User: What surface does this nanobody cover on its target, dihydroorotate dehydrogenase from Gammaproteobacteria?

Target: MYHLIYCTCPDQETAERIARQLISDKLAACVNILPGVSSIYEWQGQIEIAQEHLLLIKSQESLYATIETAIKALHPYQLPEIIAVAIERGSAEYLKWIDSCLSTD

Starting nanobody: QVQLVESGGGLVQAGGSLRLSCAASGFISSIKTMAWFRRAPGKEREFVAAIKWDGSATFYTDSVKGRFTISRDHAKNTVSLQMNSLRPEDTAVYYCAAWGLWERPSRAKYYWGQGTRVTVSA

Predicted complex (target, then binder):
Amino acid sequence: MYHLIYCTCPDQETAERIARQLISDKLAACVNILPGVSSIYEWQGQIEIAQEHLLLIKSQESLYATIETAIKALHPYQLPEIIAVAIERGSAEYLKWIDSCLSTD
Amino acid sequence: QVQLVESGGGLVQAGGSLRLSCAASGFISSIKTMAWFRRAPGKEREFVAAIKWDGSATFYTDSVKGRFTISRDHAKNTVSLQMNSLRPEDTAVYYCAAWGLWERPSRAKYYWGQGTRVTVSA
Repeated sequence: MYHLIYCTCPDQETAERIARQLISDKLAACVNILPGVSSIYEWQGQIEIAQEHLLLIKSQESLYATIETAIKALHPYQLPEIIAVAIERGSAEYLKWIDSCLSTD
Repeated sequence: QVQLVESGGGLVQAGGSLRLSCAASGFISSIKTMAWFRRAPGKEREFVAAIKWDGSATFYTDSVKGRFTISRDHAKNTVSLQMNSLRPEDTAVYYCAAWGLWERPSRAKYYWGQGTRVTVSA
């Protein structure tokens, strides 16, 4: 089962550091980095806004736990956003390319 | 709250080795990860290596894999970077960094050392 994993980062350097590590370790086939994300949340009774970068990580279910461990170690947040969604459908050739990029172990 | 002091930089010939150390003091119970970054002349700071404070995992940028080893001595609150097979392109100021357990979502807290210079001559 293929996964699209979401992770938000505080800046471009953090996003690139995580993305490069995941690619280099064959844990992801591709990582998109989207700048310009405004994250709005409540903290201690106050509405806060943070400017972030969003990672879209293309991988598979079997690698999720390893990806989460790597992100947590490299991420400067105490509770980084790491959420996976199953890819229901994709072009067969693209999905096969994802397989070719990933660790077999 | 956390102070980081690097040492061990210097001049070395290509192919040689150096060992950098970073001592952490202050409110160190808040540290999650320690790392090394470097800045070469005219370039932006780049990630080199990281280690989880509990020692359970290490991470390296591609250009140093197999040559550099990050390790920690929990008893002395130090992190070291053993740099082998050094190349002129490894010439940079090396910074120790740490990031900690910070309660607020979507906020990062970084601690930085002052840096130690490493020069690799051809």

Model: Its framework and CDR2 lie against target helices bearing Arg17, Ser24, Asp25, Ala73 and Leu74. CDR3 reaches across the target's loop at Pro76 to strands bearing Tyr41, Trp43 and Glu48. Numbering runs sequentially along each chain, without an antibody scheme. All structures and binding effects here are computed, not measured.

User: In the binder's CDR3, Trp99 rests on target Pro76, Pro105 rests on target Tyr41, and Ser106 grazes target Tyr41 and Ala50. Would mutating tryptophan 99 to glutamine, proline 105 to leucine and serine 106 to isoleucine be expected to raise or lower binding?

Model: Lower it, most likely. The design has no reliable predicted placement. Losing two rings may cost packing, but the mutations' effects cannot be separated.

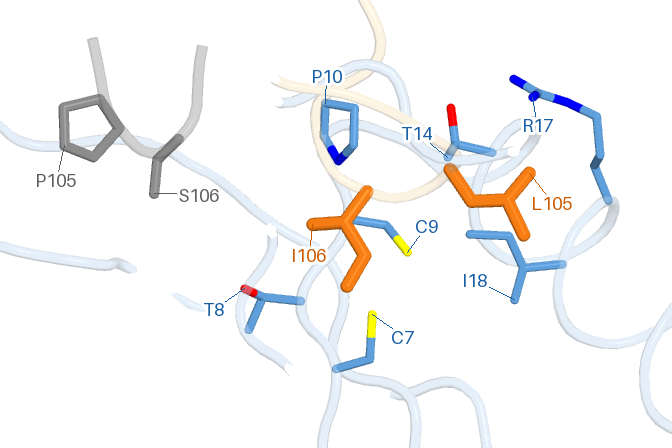
Serine 106 to isoleucine and proline 105 to leucine, overlaid on the earlier pose near target Pro10 and Thr14, with old side chains gray, new ones orange and target residues blue. Dashes in these pictures mark polar contacts in a single prediction; the text goes by what most predictions agree on, which may be fewer bonds.

User: Binder Trp102 and Lys109 brush target Gln78 and Pro76 respectively, while Tyr110 hydrogen-bonds to target Thr14. Does changing tryptophan 102 to tyrosine, lysine 109 to glycine and tyrosine 110 to aspartate reduce binding?

Model: Yes, it reduces predicted binding, and no clear bound arrangement emerges. Aspartate may be too short to replace the tyrosine, and glycine may loosen the loop.

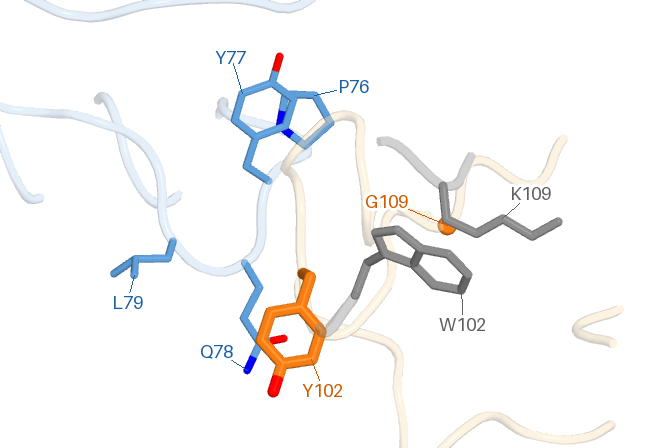
Tryptophan 102 to tyrosine and lysine 109 to glycine, overlaid on the earlier pose near target Pro76 and Gln78.

User: Does tryptophan 99 to valine alone, replacing the ring against target Pro76, reduce the binder's affinity?

Model: Yes, modelled affinity seems to decrease, and the placement is uncertain. Proline stacks well against aromatic rings, and valine probably cannot supply that broad face.

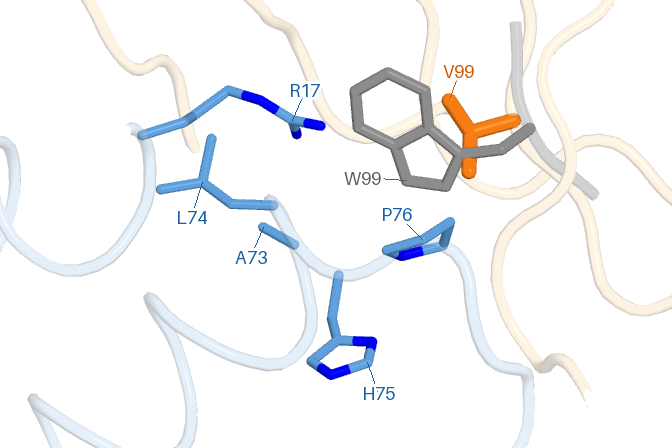
Tryptophan 99 to valine, overlaid on the earlier pose near target Leu74 and Pro76.

User: Would tyrosine 110 to phenylalanine, at the binder's hydrogen bond to target Thr14, be expected to raise or lower binding?

Model: Lower it, most likely, with no dependable pose to inspect. Only the hydroxyl is removed, which suggests that this polar tip matters.

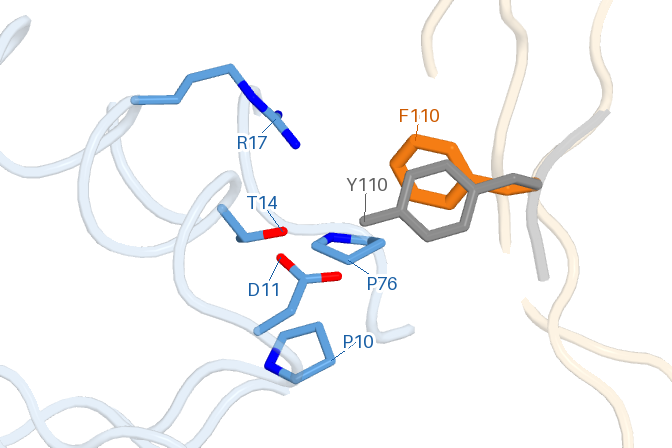
Tyrosine 110 to phenylalanine, overlaid on the earlier pose near target Thr14 and Arg17.

User: Binder Pro105 and Ser106 both lie by target Tyr41. Does changing proline 105 to asparagine and serine 106 to methionine reduce binding?

Model: Yes, computed binding falls. The new contacts are uncertain, but proline may both hold the loop's shape and present a nonpolar surface to the tyrosine.

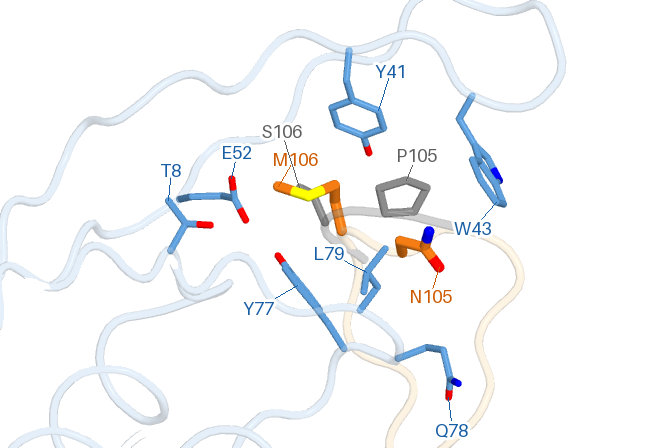
Serine 106 to methionine and proline 105 to asparagine, with target Tyr41, Trp43 and Tyr77.

User: In CDR1, Lys32 and Thr33 make no lasting target contact. Does mutating lysine 32 to phenylalanine and threonine 33 to valine reduce affinity?

Model: Yes, predicted affinity seems to decrease, and the design finds no convincing position. The starting contacts do not explain this.

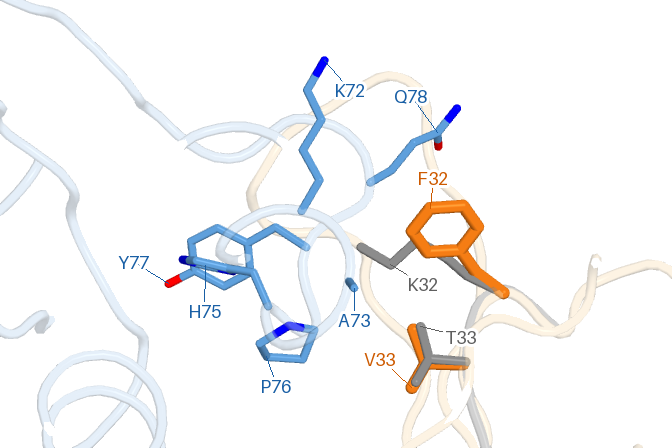
Lysine 32 to phenylalanine and threonine 33 to valine, overlaid on the earlier pose near target Lys72 and Ala73.

User: Binder Leu101 has no steady partner, Glu103 leans on target Trp43, and Arg107 skims target Tyr41, Glu48, Pro76 and Tyr77. Would leucine 101 to valine, glutamate 103 to leucine and arginine 107 to glutamate be expected to raise or lower binding?

Model: Lower it, most likely. The pose is unresolved, so repulsion between the new glutamate and target Glu48 is only one possibility.

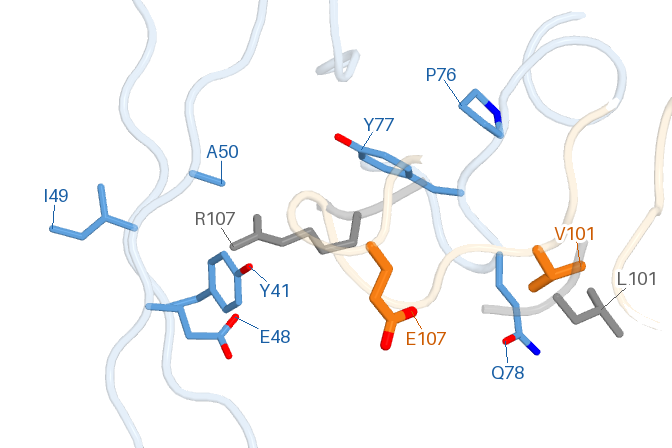
Leucine 101 to valine and arginine 107 to glutamate, with target Tyr41, Glu48 and Gln78.

User: Binder Arg104 lies against target Trp43 and forms a salt bridge with Glu48, while Trp99 covers target Pro76. Does combining tryptophan 99 to valine with arginine 104 to histidine reduce binding?

Model: Yes, it is predicted to, leaving no trustworthy pose. Histidine, shorter and mostly neutral, probably loses the salt bridge, but the valine is already unfavorable alone.

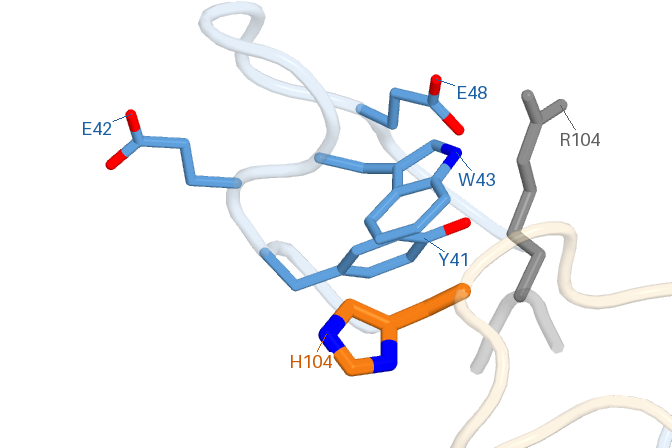
Arginine 104 to histidine, with target Trp43 and Glu48.

User: Take that same salt-bridging arginine and the serine grazing target Tyr41 and Ala50. Does changing arginine 104 to methionine and serine 106 to glutamate reduce affinity?

Model: Yes, computed affinity seems to decrease. No placement is secure, but removing a positive charge and adding a negative one plausibly suits these acidic target strands poorly.

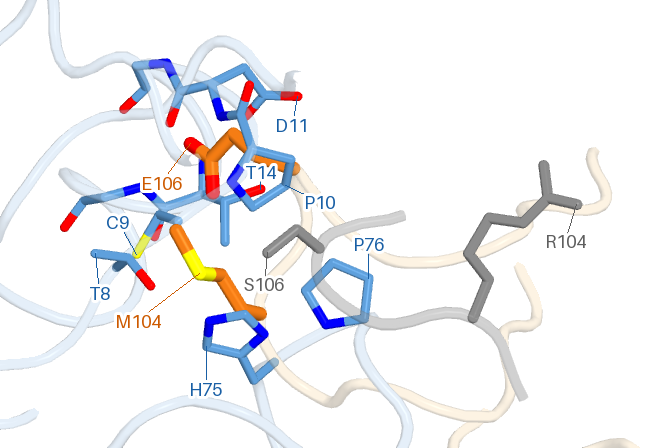
Serine 106 to glutamate and arginine 104 to methionine, overlaid on the earlier pose near target Pro10 and Asp11.

User: Binder Lys32 lacks a stable contact, and Tyr110 bonds to target Thr14. Would lysine 32 to alanine with tyrosine 110 to arginine be expected to raise or lower binding?

Model: Lower it, most likely, so the starting nanobody remains the best design so far. The geometry is unclear, though the new arginine may lose the tyrosine's bond and repel target Arg17.

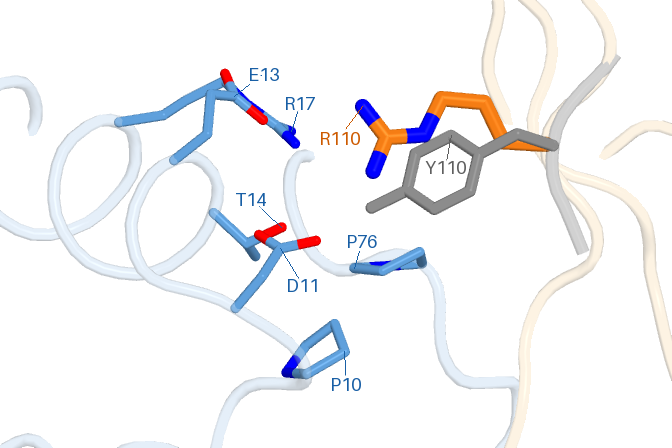
Tyrosine 110 to arginine, overlaid on the earlier pose near target Thr14 and Arg17.

User: Lys52 in CDR2 sits against target Ala73. Binder Trp102 brushes target Gln78, and Ala108 just reaches target Pro10, Pro76 and Tyr77. Does mutating lysine 52 to leucine, tryptophan 102 to lysine and alanine 108 to tryptophan reduce binding?

Model: No, it increases predicted binding, and all three mutations carry forward. Leu52 keeps the Ala73 contact, Lys102 settles against Gln78, and Trp108 presses on both prolines and Tyr77. The pose also shifts: binder Thr33 meets target Ala73, binder Phe59 meets target Thr69, and binder Trp99 hydrogen-bonds to the Ala73 backbone. The large ring plausibly fills space that alanine leaves empty, although no mutation can be credited alone.

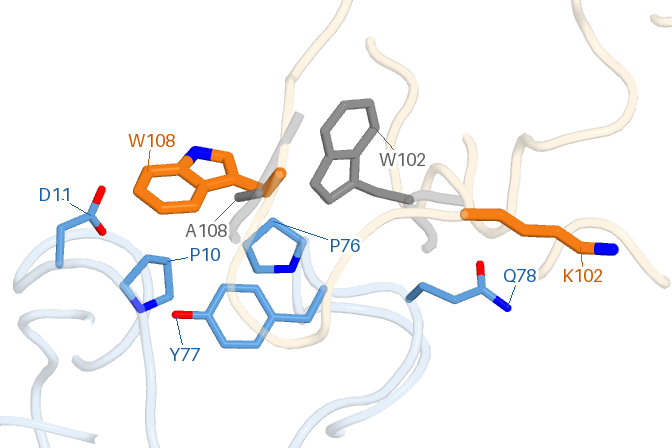
Alanine 108 to tryptophan and tryptophan 102 to lysine, with target Pro10, Pro76, Tyr77 and Gln78.

User: Binder Lys32 now hydrogen-bonds to the target backbone at Lys72, His75 and Tyr77, and Ser106 nestles against target Tyr41 and Tyr77. Does changing lysine 32 to tryptophan and serine 106 to tryptophan reduce affinity?

Model: Yes, modelled affinity seems to decrease sharply, with no settled pose. Tryptophan cannot reproduce lysine's cluster of hydrogen bonds, and a rigid ring at 106 may crowd the tyrosines.

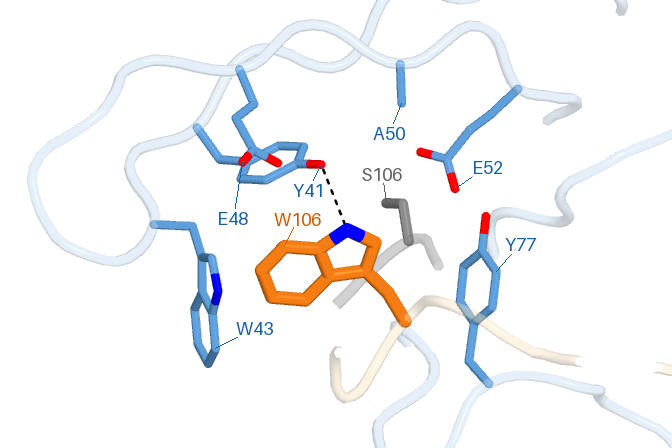
Serine 106 to tryptophan, with target Tyr41, Glu52 and Tyr77.

User: Binder Leu101 only grazes target Gln78. Relative to the best design so far, would leucine 101 to isoleucine be expected to raise or lower binding?

Model: Neither; it would likely leave binding about unchanged, and leucine stays. Isoleucine makes no persistent contact, suggesting that the light touch contributes little.

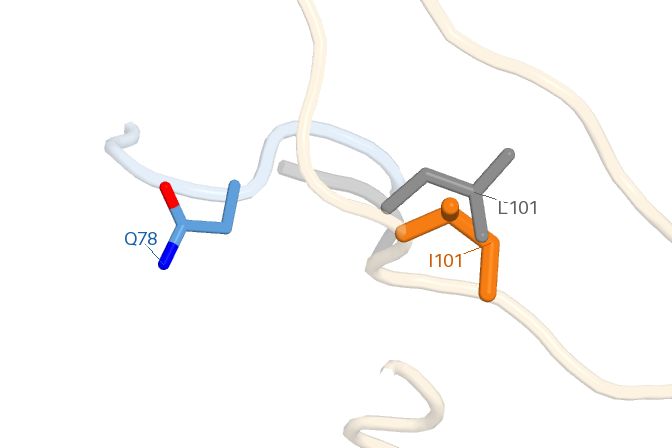
Leucine 101 to isoleucine, with target Gln78.

User: Binder Trp99 covers target Leu74 and Pro76 and bonds to the backbone of Ala73 and His75. Binder Trp108 covers target Pro10, Pro76 and Tyr77. Does mutating tryptophan 99 to aspartate and tryptophan 108 to proline reduce binding?

Model: Yes, it greatly reduces predicted binding, and no credible placement remains. Removing both rings probably strips away much of the nonpolar packing around Pro76.

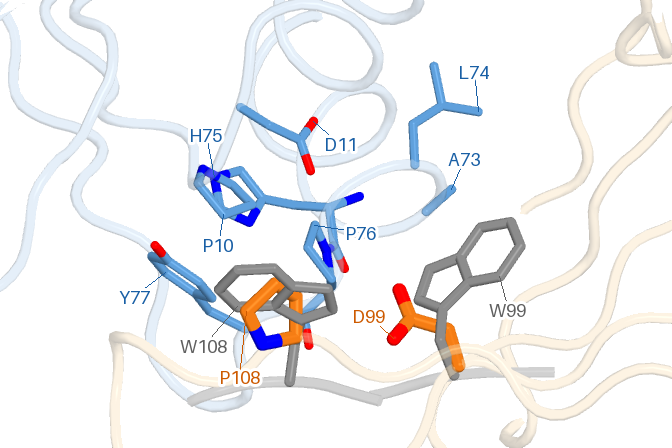
Tryptophan 108 to proline and tryptophan 99 to aspartate, with target Pro10, Leu74 and Pro76.

User: Does leucine 101 to tyrosine, at the binder's faint contact with target Gln78, reduce affinity?

Model: Yes, computed affinity seems to decrease. Tyrosine still only skims Gln78, and binder Lys32 gains packing against target Lys72, so the contacts leave the loss unexplained.

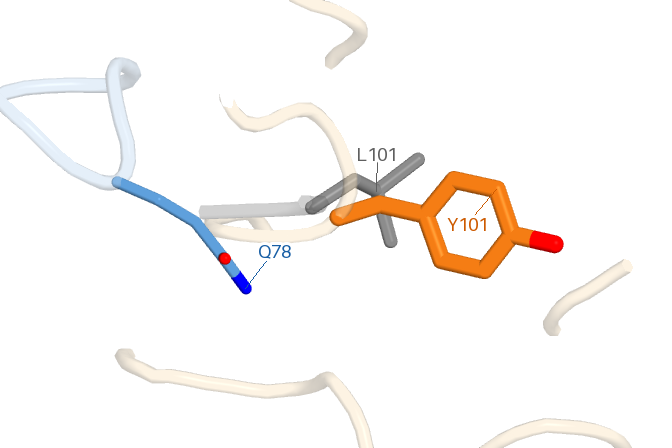
Leucine 101 to tyrosine, with target Gln78.

User: Binder Ser106 sits against target Tyr41 and Tyr77. Would serine 106 to arginine be expected to raise or lower binding?

Model: Raise it, most likely, and this becomes the best design so far. Arginine keeps both tyrosine contacts, extends to target Ser39, Ala50 and Glu52, and forms salt bridges with Glu52 and Glu81. The backbone of binder Pro105 gains a hydrogen bond to Tyr41, while binder Arg104 loses its packing against target Glu48. A long, flexible side chain apparently suits this spot, passing the rings to deliver positive charge to the glutamates.

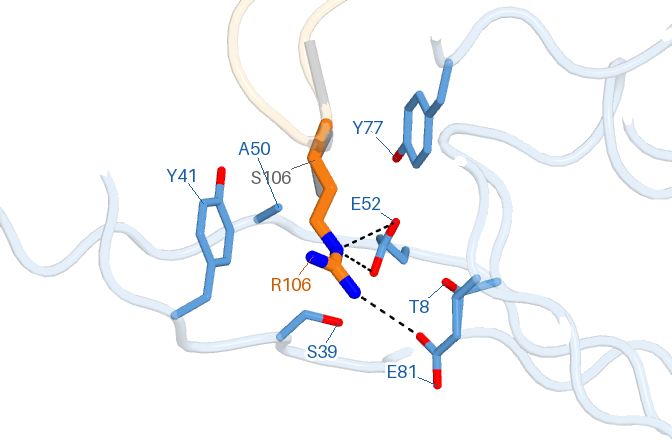
Serine 106 to arginine, with target Tyr41, Glu52, Tyr77 and Glu81.

User: In CDR1, Ser30 has no regular partner, while Thr33 touches target Ala73 and hydrogen-bonds to its backbone. Does changing serine 30 to asparagine and threonine 33 to serine reduce binding?

Model: No, it increases modelled binding, and both mutations are kept. Ser33 preserves both interactions, Asn30 lightly touches target Gln78, and binder Lys32 now lies against Gln78 too. The loop may fit more closely, though either mutation could be responsible.

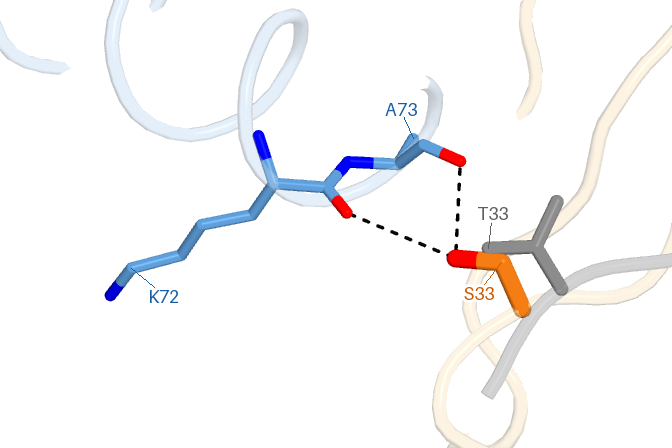
Threonine 33 to serine, with target Lys72 and Ala73.

User: Binder Leu101 brushes target Gln78, and Arg104 meets target Trp43 and pairs with Glu48. Binder Pro105 rests on target Tyr41 and Trp43, its backbone bonding to Tyr41. Does mutating leucine 101 to phenylalanine, arginine 104 to asparagine and proline 105 to tryptophan reduce affinity?

Model: Yes, predicted affinity seems to decrease steeply. Phe101 has no stable contact, and Asn104 stays on Trp43 but trades the salt bridge for a hydrogen bond. Trp105 touches target Trp43 and Leu79 but loses Tyr41. Binder Arg106 also loses target Ser39 and Ala50, and Lys32 loses target Gln78, suggesting a disturbance that spreads beyond the mutated positions.

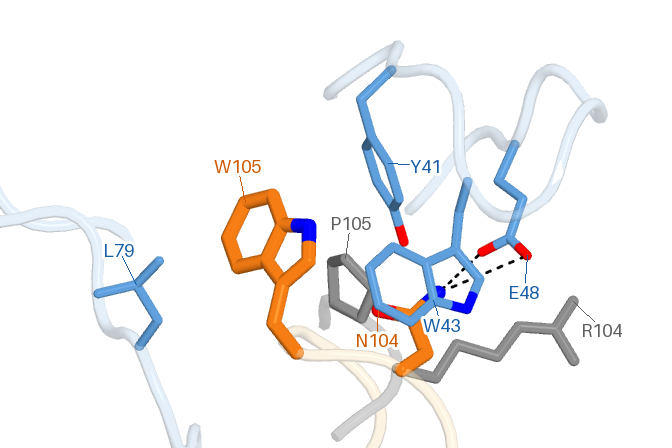
Proline 105 to tryptophan and arginine 104 to asparagine, with target Tyr41, Trp43, Glu48 and Leu79.

User: Which design comes out best overall?

Model: The one combining serine 30 to asparagine, threonine 33 to serine, lysine 52 to leucine, tryptophan 102 to lysine, serine 106 to arginine and alanine 108 to tryptophan. It is predicted to bind far better than the start, with moderate confidence in its interface.

Final design: QVQLVESGGGLVQAGGSLRLSCAASGFISNIKSMAWFRRAPGKEREFVAAILWDGSATFYTDSVKGRFTISRDHAKNTVSLQMNSLRPEDTAVYYCAAWGLKERPRRWKYYWGQGTRVTVSA

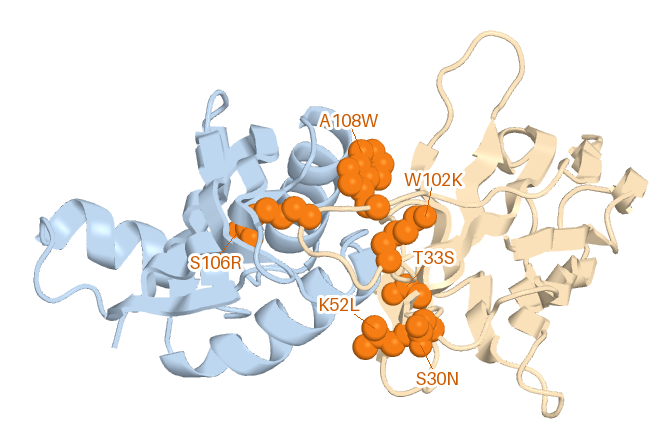
The whole final complex, with the target pale blue, the binder pale orange and side chains that differ from the start as orange spheres.

User: What does this target want from a binder?

Model: The predictions favor aromatic rings around target Pro76, supplied by binder Trp99, Trp108 and Tyr110, the last of which hydrogen-bonds to target Arg17 in the final design. They also favor long, positive side chains facing the target's glutamates: Arg104 for Glu48, and Arg106 for Glu52 and Glu81. Between them, binder Pro105 fits against target Tyr41 and Trp43.

Around target Ala73, the favored design uses Lys32 and a small Ser33 to bond to exposed backbone, with Leu52 and Phe59 providing nonpolar packing. The framework adds Phe47 against target Arg17 and Leu74, Asp62 bonding to target Ser24, and Lys65 pairing with target Asp25.

Single mutations argue against valine at binder position 99, removing the hydroxyl at 110 and placing tyrosine at 101. Less directly, combined mutations argue against replacing Lys32, Arg104 or Pro105, or adding negative charge at 106 or 107.